# Minibinder design against a bacterial GNAT family N-acetyltransferase

Target, a bacterial GNAT family N-acetyltransferase: MKQYRIDELRPKDHEEIKAYFEERFGSSQMEGVYWIPLDPDLLDEVQAAHAECQPFYFAVVLQPTTISFEFLIRTRNRVRCDCIRYANDAQRDSIIHFADSIFETLKILT

Starting binder, 73 residues: QRKYYIINSKGAAKELFKIMFKKLIKKIKKLGKNNPKKIKKIIREFHQFFYPTIIIDKEEEEDEIIPVDANRQ

In silico complex, binder last:
């Protein structure tokens, strides 16, 4: 799994991150998994052409001491499609920026 | 000190699957037979997450861990 991972979360960090994601993205059926919409302007050519698969997402996995931002771009409308693929450079940089901006917003110190 | 990584690990999907499958079974047992719609929804989401993950991770790549500097920003 290609991902952006941040380790050594303190219990307070975990609680604040969890609250942030639940408030903004809702709870999923899988505890600690959040489905984050990818900006439609970042879709690649295949993804943009696949209107039936839109919107596209990346997953965030929150565990007790870690958070992982997955680079796999997915749809919730299909489990198998050509449009399900790892982020290109622009999409990857956007995911990393999303992650870093959350830590800045929550003022989580490193 | 907190550490940031860009990781490509072929074992990570398997490890996550084991953790999440145990949680899935516990949640289904807690809901019981009187919650068939909720159970179906949970299984559907589990499948939506893990099916693409497993299929794409079939490519055999070496583990790759790239530490990101804590002062990156």
């Amino acid at each position: 799994m290609k991902q952006y991972r941040i380790d050594e979360l303190r219990p307070k960090d975990h609680e604040e991150i969890k609250a942030y994601f639940e408030e903004r993205f809702g709870s999923s059926q899988m505890e600690g998994v959040y489905w984050i919409p990818l900006d439609p302007d970042l879709l690649d050519e295949v993804q943009a052409a696949h209107a039936e698969c839109q919107p596209f997402y990346f997953a965030v996995v929150l565990q007790p001491t870690t958070i992982s931002f997955e680079f796999l771009i997915r749809t919730r409308n299909r489990v198998r499609c050509d449009c399900i693929r790892y982020a290109n450079d622009a999409q990857r940089d956007s995911i990393i920026h999303f992650a870093d901006s959350i830590f800045e917003t929550l003022k989580i110190l490193t | 000190q907190r550490k940031y990584y860009i990781i490509n690990s072929k074992g990570a999907a398997k490890e996550l699957f084991k953790i999440m499958f145990k949680k899935l079974i516990k949640k289904i047992k807690k809901l019981g037979k009187n919650n068939p719609k909720k159970i179906k929804k949970i299984i559907r989401e589990f499948h939506q997450f893990f099916y693409p993950t497993i299929i794409i991770d079939k490519e055999e790549e070496e583990d790759e861990i790239i530490p990101v500097d804590a002062n990156r920003q």

All structures and binding effects described here are computed, and none has been measured.

The site has two parts. The binder's strand pairs through backbone hydrogen bonds with the target's N-terminal strand, from M1 to D7. The binder's two helices cover a largely nonpolar surface that includes target M1, M30, V33, W35 and V61, and the second helix extends to target L72, R74, V79, I84 and Y86.

Each round mutates the binder's best sequence so far, called the parent sequence, and is compared with it.

## Round 1: K3R, M20K, H47F, D57E

Together, K3R, M20K, H47F and D57E leave predicted binding about level, and the parent sequence stays. On the strand, R3 adds a salt bridge to target D7, while F47 in the second helix settles against target V79. In the first helix, K20 trades packing on target M30 for a hydrogen bond to the target's E31 backbone. E57 loses the aspartate's hold on target M1. Gains and losses may simply cancel.

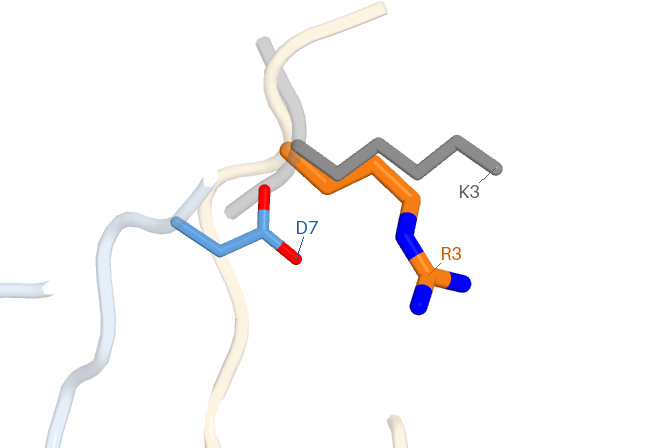
K3R beside target D7, with the old side chain in gray, the new one in orange and target residues in blue. Dashes in these pictures mark polar contacts in a single prediction; the discussion ignores those that don't recur across predictions.

## Round 2: T53I, I55E

With T53I and I55E in the second helix, the modelled interface improves greatly, and both mutations are carried forward. T53 packed on target M1 and hydrogen-bonded to target R74. Isoleucine gives up that bond and packs on target M1 and E70. Position 55 has no steady target contact before or after. A larger nonpolar side chain filling the space beside the methionine is the likelier explanation, though the two mutations are not separated.

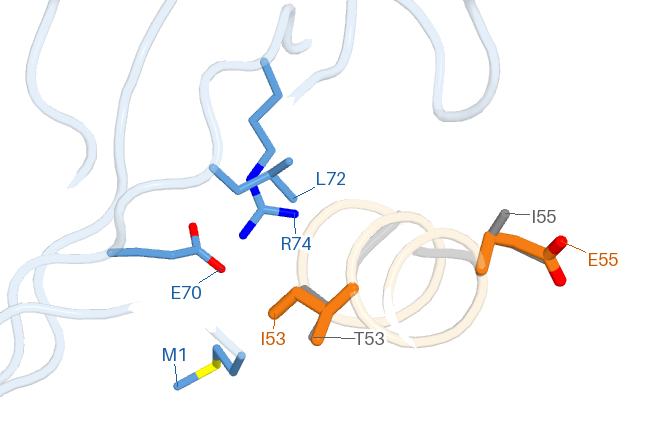
T53I and I55E with target M1, E70, L72 and R74.

## Round 3: K3H, I6E, F46W, I53G

The combination of K3H, I6E, F46W and I53G is far inferior by the score and is dropped. G53 has no side chain to pack on target M1 and E70, and glycine also tends to destabilize helices. That probably outweighs the new hydrogen bonds from H3 to target D7 and the salt bridge from E6 to target R92. W46 still rests on target M30, but its bulk could contribute too.

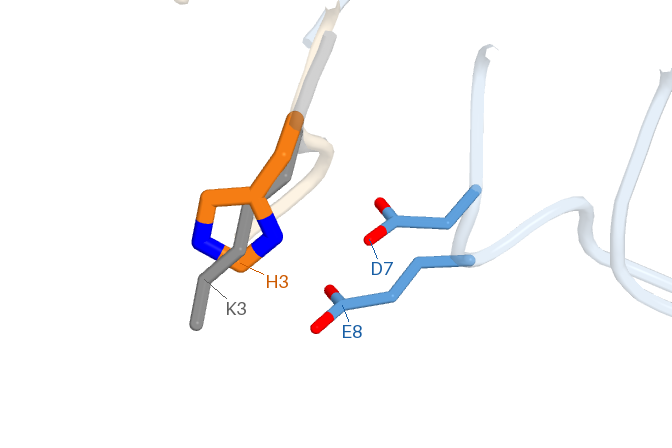
K3H with target D7 and E8.

## Round 4: F46Y

F46Y alone gives a poorer predicted binder, so the phenylalanine stays. Either ring packs from the second helix onto target M30, and the contacts offer no clear explanation. The added hydroxyl gains no hydrogen bond to the target and may be costly to bury beside a methionine.

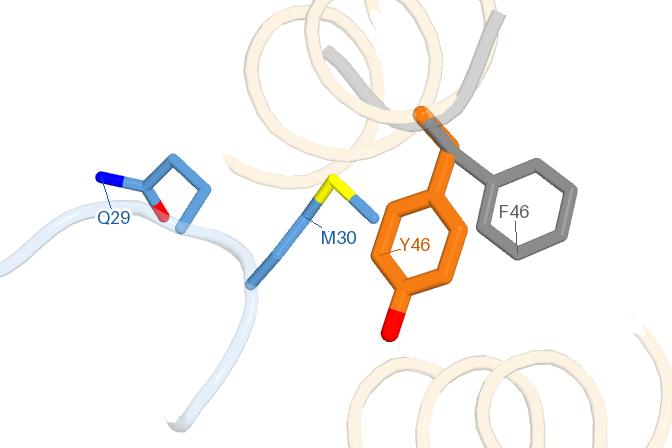
F46Y with target Q29 and M30.

## Round 5: I7V, A12I

I7V and A12I make little difference to the score, and neither is kept. I7 paired with the backbone of target Q3 and packed on target Q3 and R5, whereas V7 only grazes target M1 and K2. In the first helix, position 12 stays at the fringe despite its larger side chain. The prediction appears to tolerate some loosening at this end of the strand.

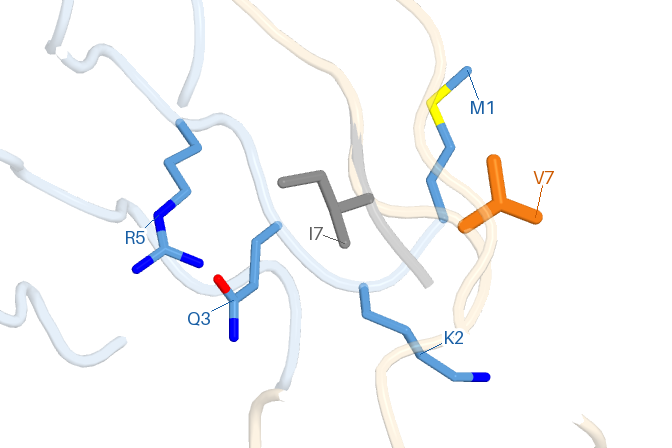
I7V with target M1, K2, Q3 and R5.

## Round 6: E45Y, F49M

The calculation disfavors E45Y with F49M, both in the second helix, and the parent sequence stands. F49 reached target M30, V33, W35, A59 and V61. Methionine keeps target V33 and W35 and adds R74, but loses the others, suggesting that a flexible chain fills this hydrophobic patch less well than a ring. Y45 retains a hydrogen bond to target W35 but gives up those to target S28 and Q29, along with the salt bridge to target R76. Either mutation could be responsible.

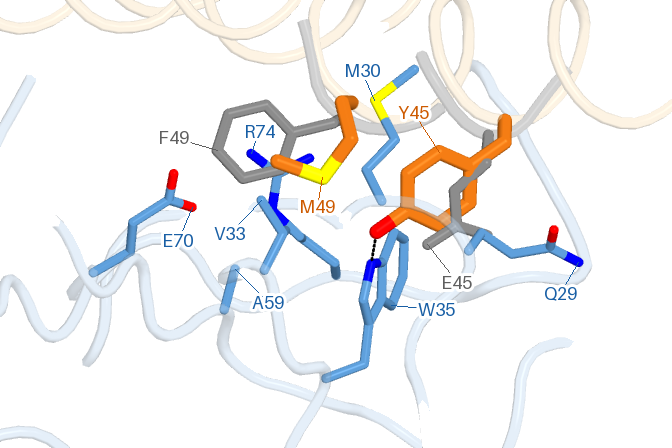
F49M and E45Y with target Q29, M30, V33, W35, A59, E70 and R74.

## Round 7: Q1E, L16I, E45A, D57Q

Under Q1E, L16I, E45A and D57Q, the modelled interface deteriorates, and the set is discarded. A45 is too short to replace the glutamate's contacts with target S28, Q29, M30, W35 and R76. I16 keeps target M1 but no longer reaches target V61, and Q57 loses hydrogen bonds to the target's M1 backbone and Y86. Position 1 remains peripheral. With three positions losing contacts, the cost cannot be assigned to one.

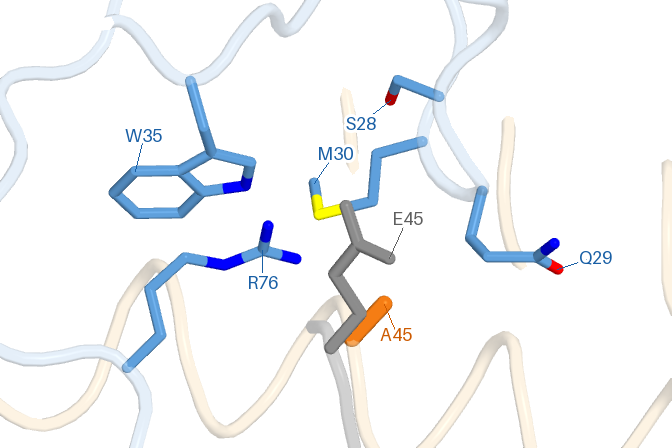
E45A with target S28, Q29, M30, W35 and R76.

## Round 8: I6L, A12V, F49K, E60D

I6L, A12V, F49K and E60D produce a far poorer predicted binder, and none is retained. The variant cannot be placed reliably on the target, so its contacts are unknown. F49K is the main suspect, because it puts a charge where a ring lay among target M30, V33, W35, A59 and V61. The other three are chemically milder changes.

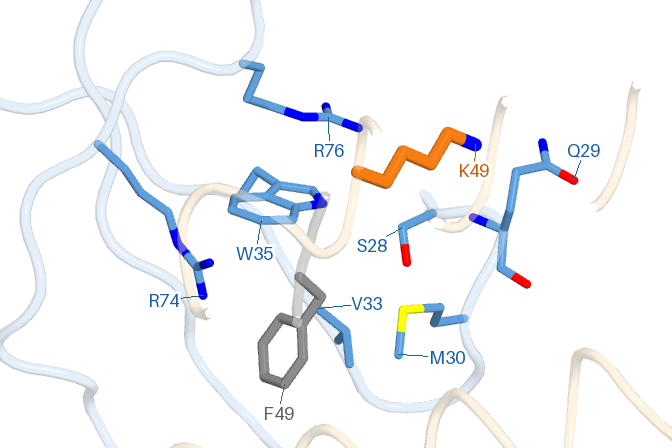
F49K, with the variant laid onto the parent's pose, beside target S28, Q29, M30, V33, W35, R74 and R76.

## Round 9: P52W

On its own, P52W is strongly disfavored by the calculation, and proline remains. P52 in the second helix packed on target V79. Tryptophan spreads over target L72, R80 and I84 and hydrogen-bonds to the target's V79 backbone, but binder E45 loses packing on target S28 and M30, and binder I7 on target Q3. Proline's compact shape or its effect on the helix may help seat the binder, which extra local contacts do not make up for.

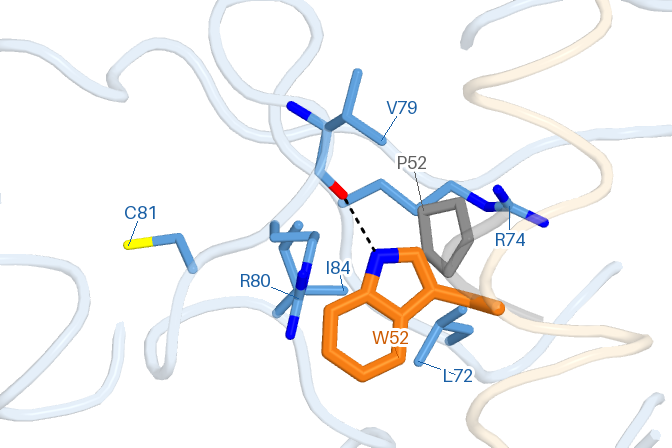
P52W with target L72, R74, V79, R80, C81 and I84.

## Round 10: Y51I

Y51I scores about the same as the parent sequence and is not adopted. The tyrosine, in the second helix, packed on target V79 and R80 and hydrogen-bonded to the latter. Isoleucine keeps only target V79, while binder E55 picks up packing on target R80. The tyrosine's hydrogen bond seems dispensable.

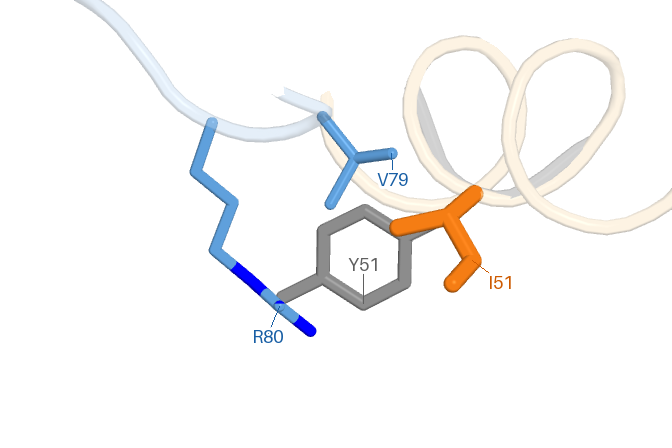
Y51I with target V79 and R80.

## Round 11: Y5K, I6V, L16M, P52T

The variant carrying Y5K, I6V, L16M and P52T is inferior by the score and goes no further. K5 packs on target Y4, and V6 shifts from target R92 to R5. The backbone hydrogen bonds from binder position 5 to target R5 and from binder K3 to target D7 both disappear, suggesting disturbed strand pairing. M16 preserves the leucine's contacts. T52 hydrogen-bonds to the target's V79 backbone, but losing the proline may again carry a cost.

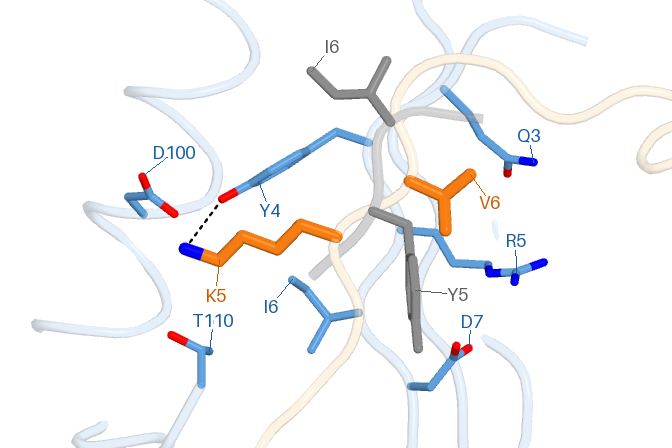
Y5K and I6V with target Q3, Y4, R5, I6, D7, D100 and T110.

## Round 12: N8D

Predicted binding is essentially unchanged by N8D, so asparagine stays. Both residues pack from the strand onto target K2. The new negative charge forms no salt bridge with that lysine, and binder E60 loses the one it had, hinting that charge pairing here is worth little.

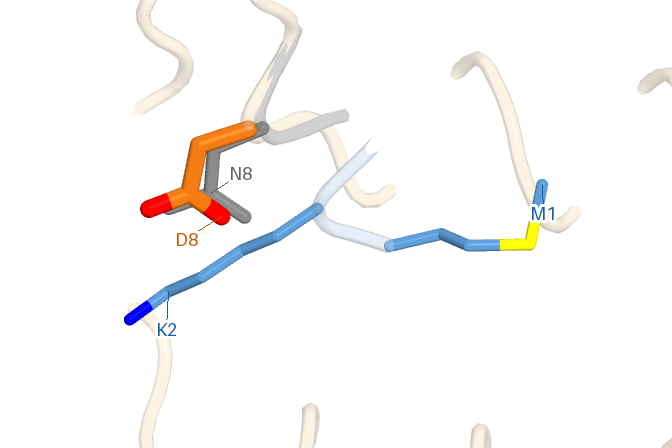
N8D with target M1 and K2.

## Round 13: K41A, I42L

The calculation is indifferent to K41A with I42L, and the parent sequence is kept. Both positions, in the second helix, pack on target Q29 before and after. This edge of the site seems to need neither the lysine's charge nor a particular branching at position 42.

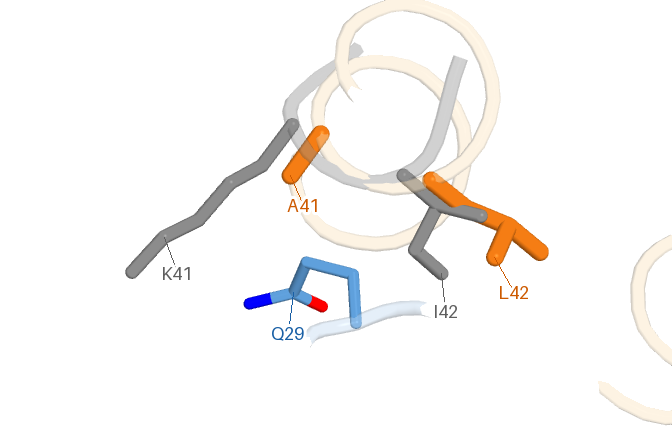
K41A and I42L with target Q29.

## Round 14: E60I

E60I yields a better predicted binder, which becomes the parent sequence. In the loop after the second helix, glutamate formed a salt bridge with target K2, and isoleucine packs on that residue instead. Along the strand, binder K3, Y4 and I6 gain packing on target E8, T110 and Y4, respectively. Lysine has a long hydrocarbon stem, and covering it may be worth more than an ion pair that competes with water.

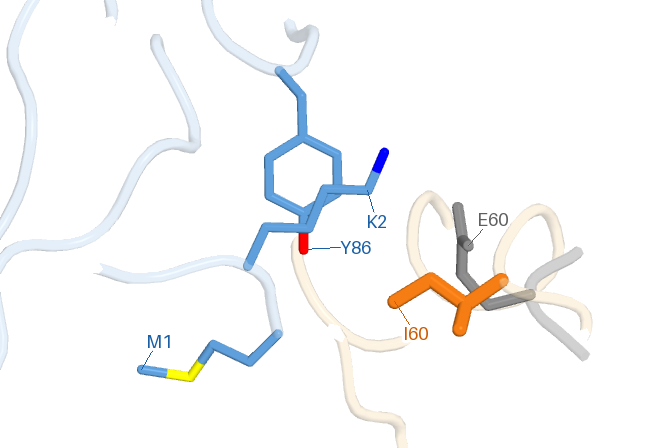
E60I with target M1, K2 and Y86.

## Round 15: Y4W, Q48L, P52E, D57S

With Y4W, Q48L, P52E and D57S, the modelled interface deteriorates sharply, and all four are set aside. W4 adds target F103 to the tyrosine's contacts. L48 packs on target R76, R78 and V79 but lacks the backbone hydrogen bond to target R74, and S57 loses the bond to target Y86. E52 moves from target V79 toward R80, C81 and I84, while binder I53 loses target E70 and R74. Replacing the proline is a plausible cause, given round 9, but is not isolated here.

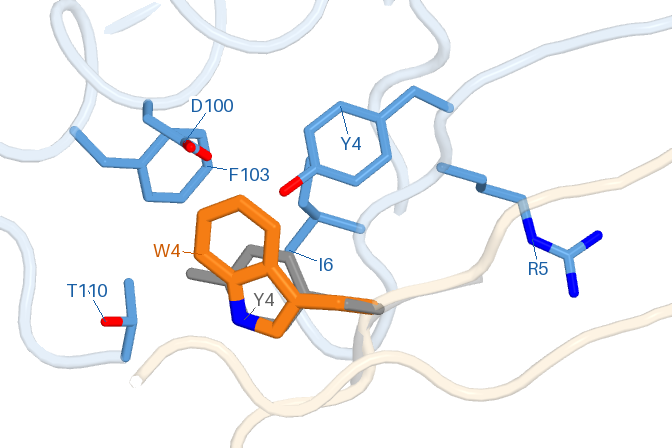
Y4W with target Y4, R5, I6, D100, F103 and T110.

## Round 16: R2P, I6L, I56A, A70P

R2P, I6L, I56A and A70P are favored by the calculation, and all enter the parent sequence. L6 keeps target F71 but loses target Y4. In the second helix, A56 keeps target L72 and Y86 but loses target R85. The two loop prolines only brush the target, although they could stiffen the binder. Binder Q1, M20 and E59 gain packing on target T110, V33 and K2, respectively, while binder E45 loses its bonds to target W35 and R76. The contacts do not reveal which mutation helps.

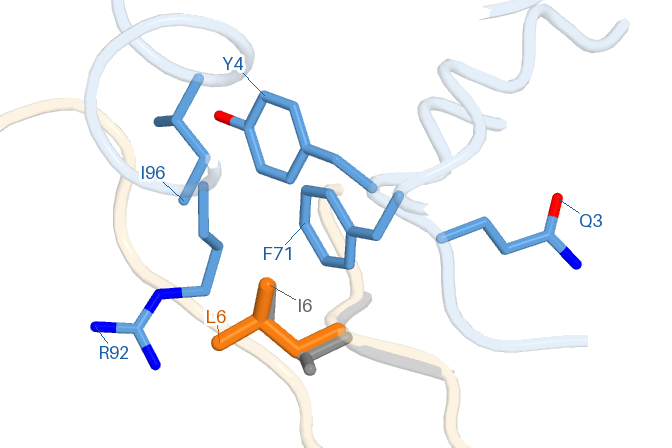
I6L with target Q3, Y4, F71, R92 and I96.

## Round 17: A13G, I42V

A13G and I42V leave the score about where it was and are not carried forward. In this parent sequence, position 13 only skims target M1 and position 42 only skims target Q29. The smaller residues do the same, so there is probably little packing to lose.

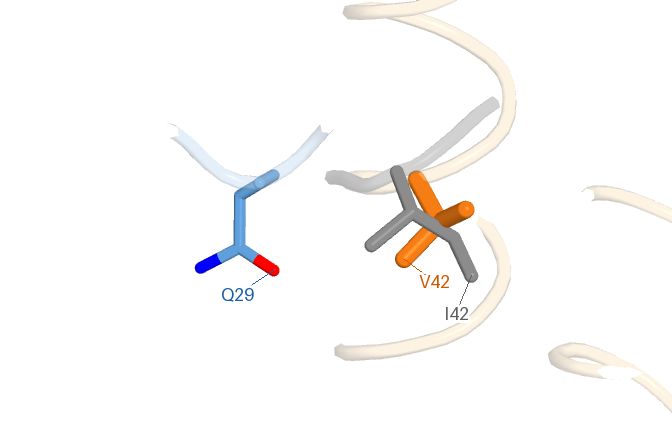
I42V with target Q29.

## Round 18: K3S, A56F

Pairing K3S with A56F is inferior by the score, and the parent sequence holds. S3 maintains backbone pairing with target D7 and swaps packing on target E8 for a hydrogen bond. F56 adds target I84 and R85 to the alanine's contacts, but binder F49 and I53 both lose target R74. The large ring may displace the helix, although the serine's share is unknown.

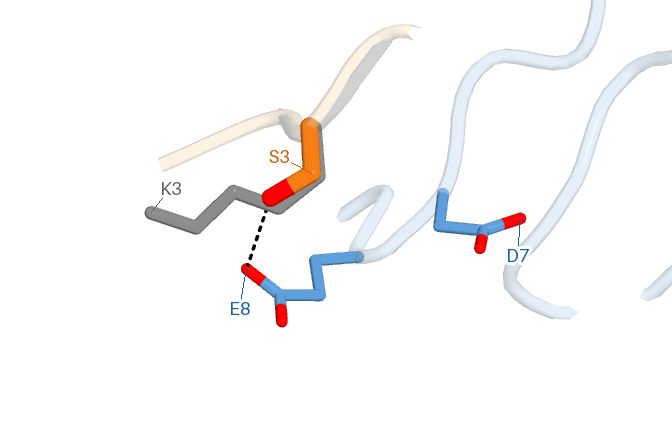
K3S with target D7 and E8.

## Round 19: I53K

The single mutation I53K is disfavored by the calculation, so isoleucine stays. Lysine forms a salt bridge with target E70 but abandons packing on target M1 and R74, and binder L16 also loses target M1. As rounds 2 and 3 suggested, this position seems to need nonpolar bulk against the methionine.

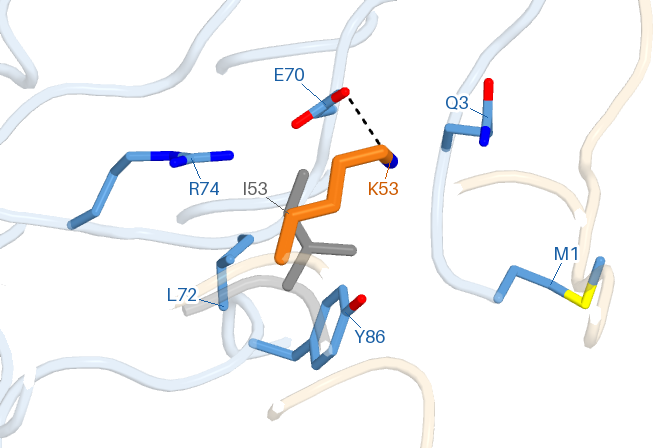
I53K with target M1, Q3, E70, L72, R74 and Y86.

## The best design

The best design comes from round 16 and carries R2P, I6L, T53I, I55E, I56A, E60I and A70P. It is a far better predicted binder than the starting design, and its interface is modelled with confidence.

Final sequence: QPKYYLINSKGAAKELFKIMFKKLIKKIKKLGKNNPKKIKKIIREFHQFFYPIIEADKEIEEDEIIPVDPNRQ

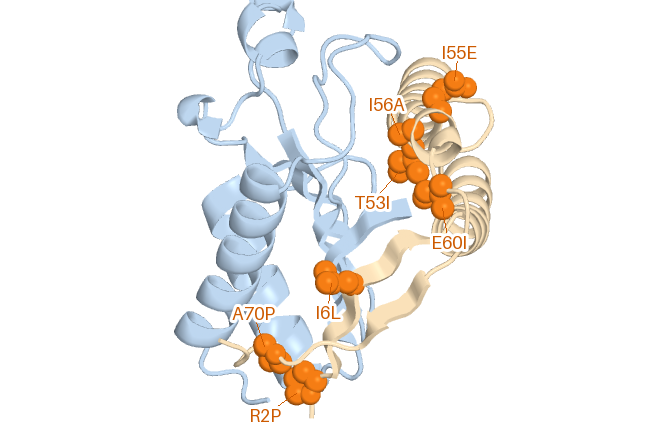
The whole final complex, with the target in pale blue, the binder in pale orange and side chains that differ from the start as orange spheres.

## What this target wants

The predictions favor a binder strand whose positions 3, 5, 7 and 9 pair with the backbone of target D7, R5, Q3 and M1, supported by nonpolar packing from the helices. The clearest side-chain preferences, each tested alone, are isoleucine over lysine at 53 against target M1, isoleucine over glutamate at 60 against target K2, phenylalanine over tyrosine at 46 near target M30, and proline over tryptophan at 52 against target V79.

Combined mutations give less certain support for phenylalanine at 49 on the patch around target M30, V33, W35 and V61, tyrosine at 5 on the strand, and a small residue at 56 beside target L72 and Y86. Binder E45 is worth keeping near target Q29 and M30, though its salt bridge appears optional. Positions 8, 13, 41, 42 and 51 tolerate the substitutions tried.

The calculations argue against charge at 49 or 53, glycine at 53, replacing the proline at 52, and disturbing the strand pairing. A new salt bridge or a larger side chain is no guarantee of better predicted binding, especially when existing packing is lost in exchange.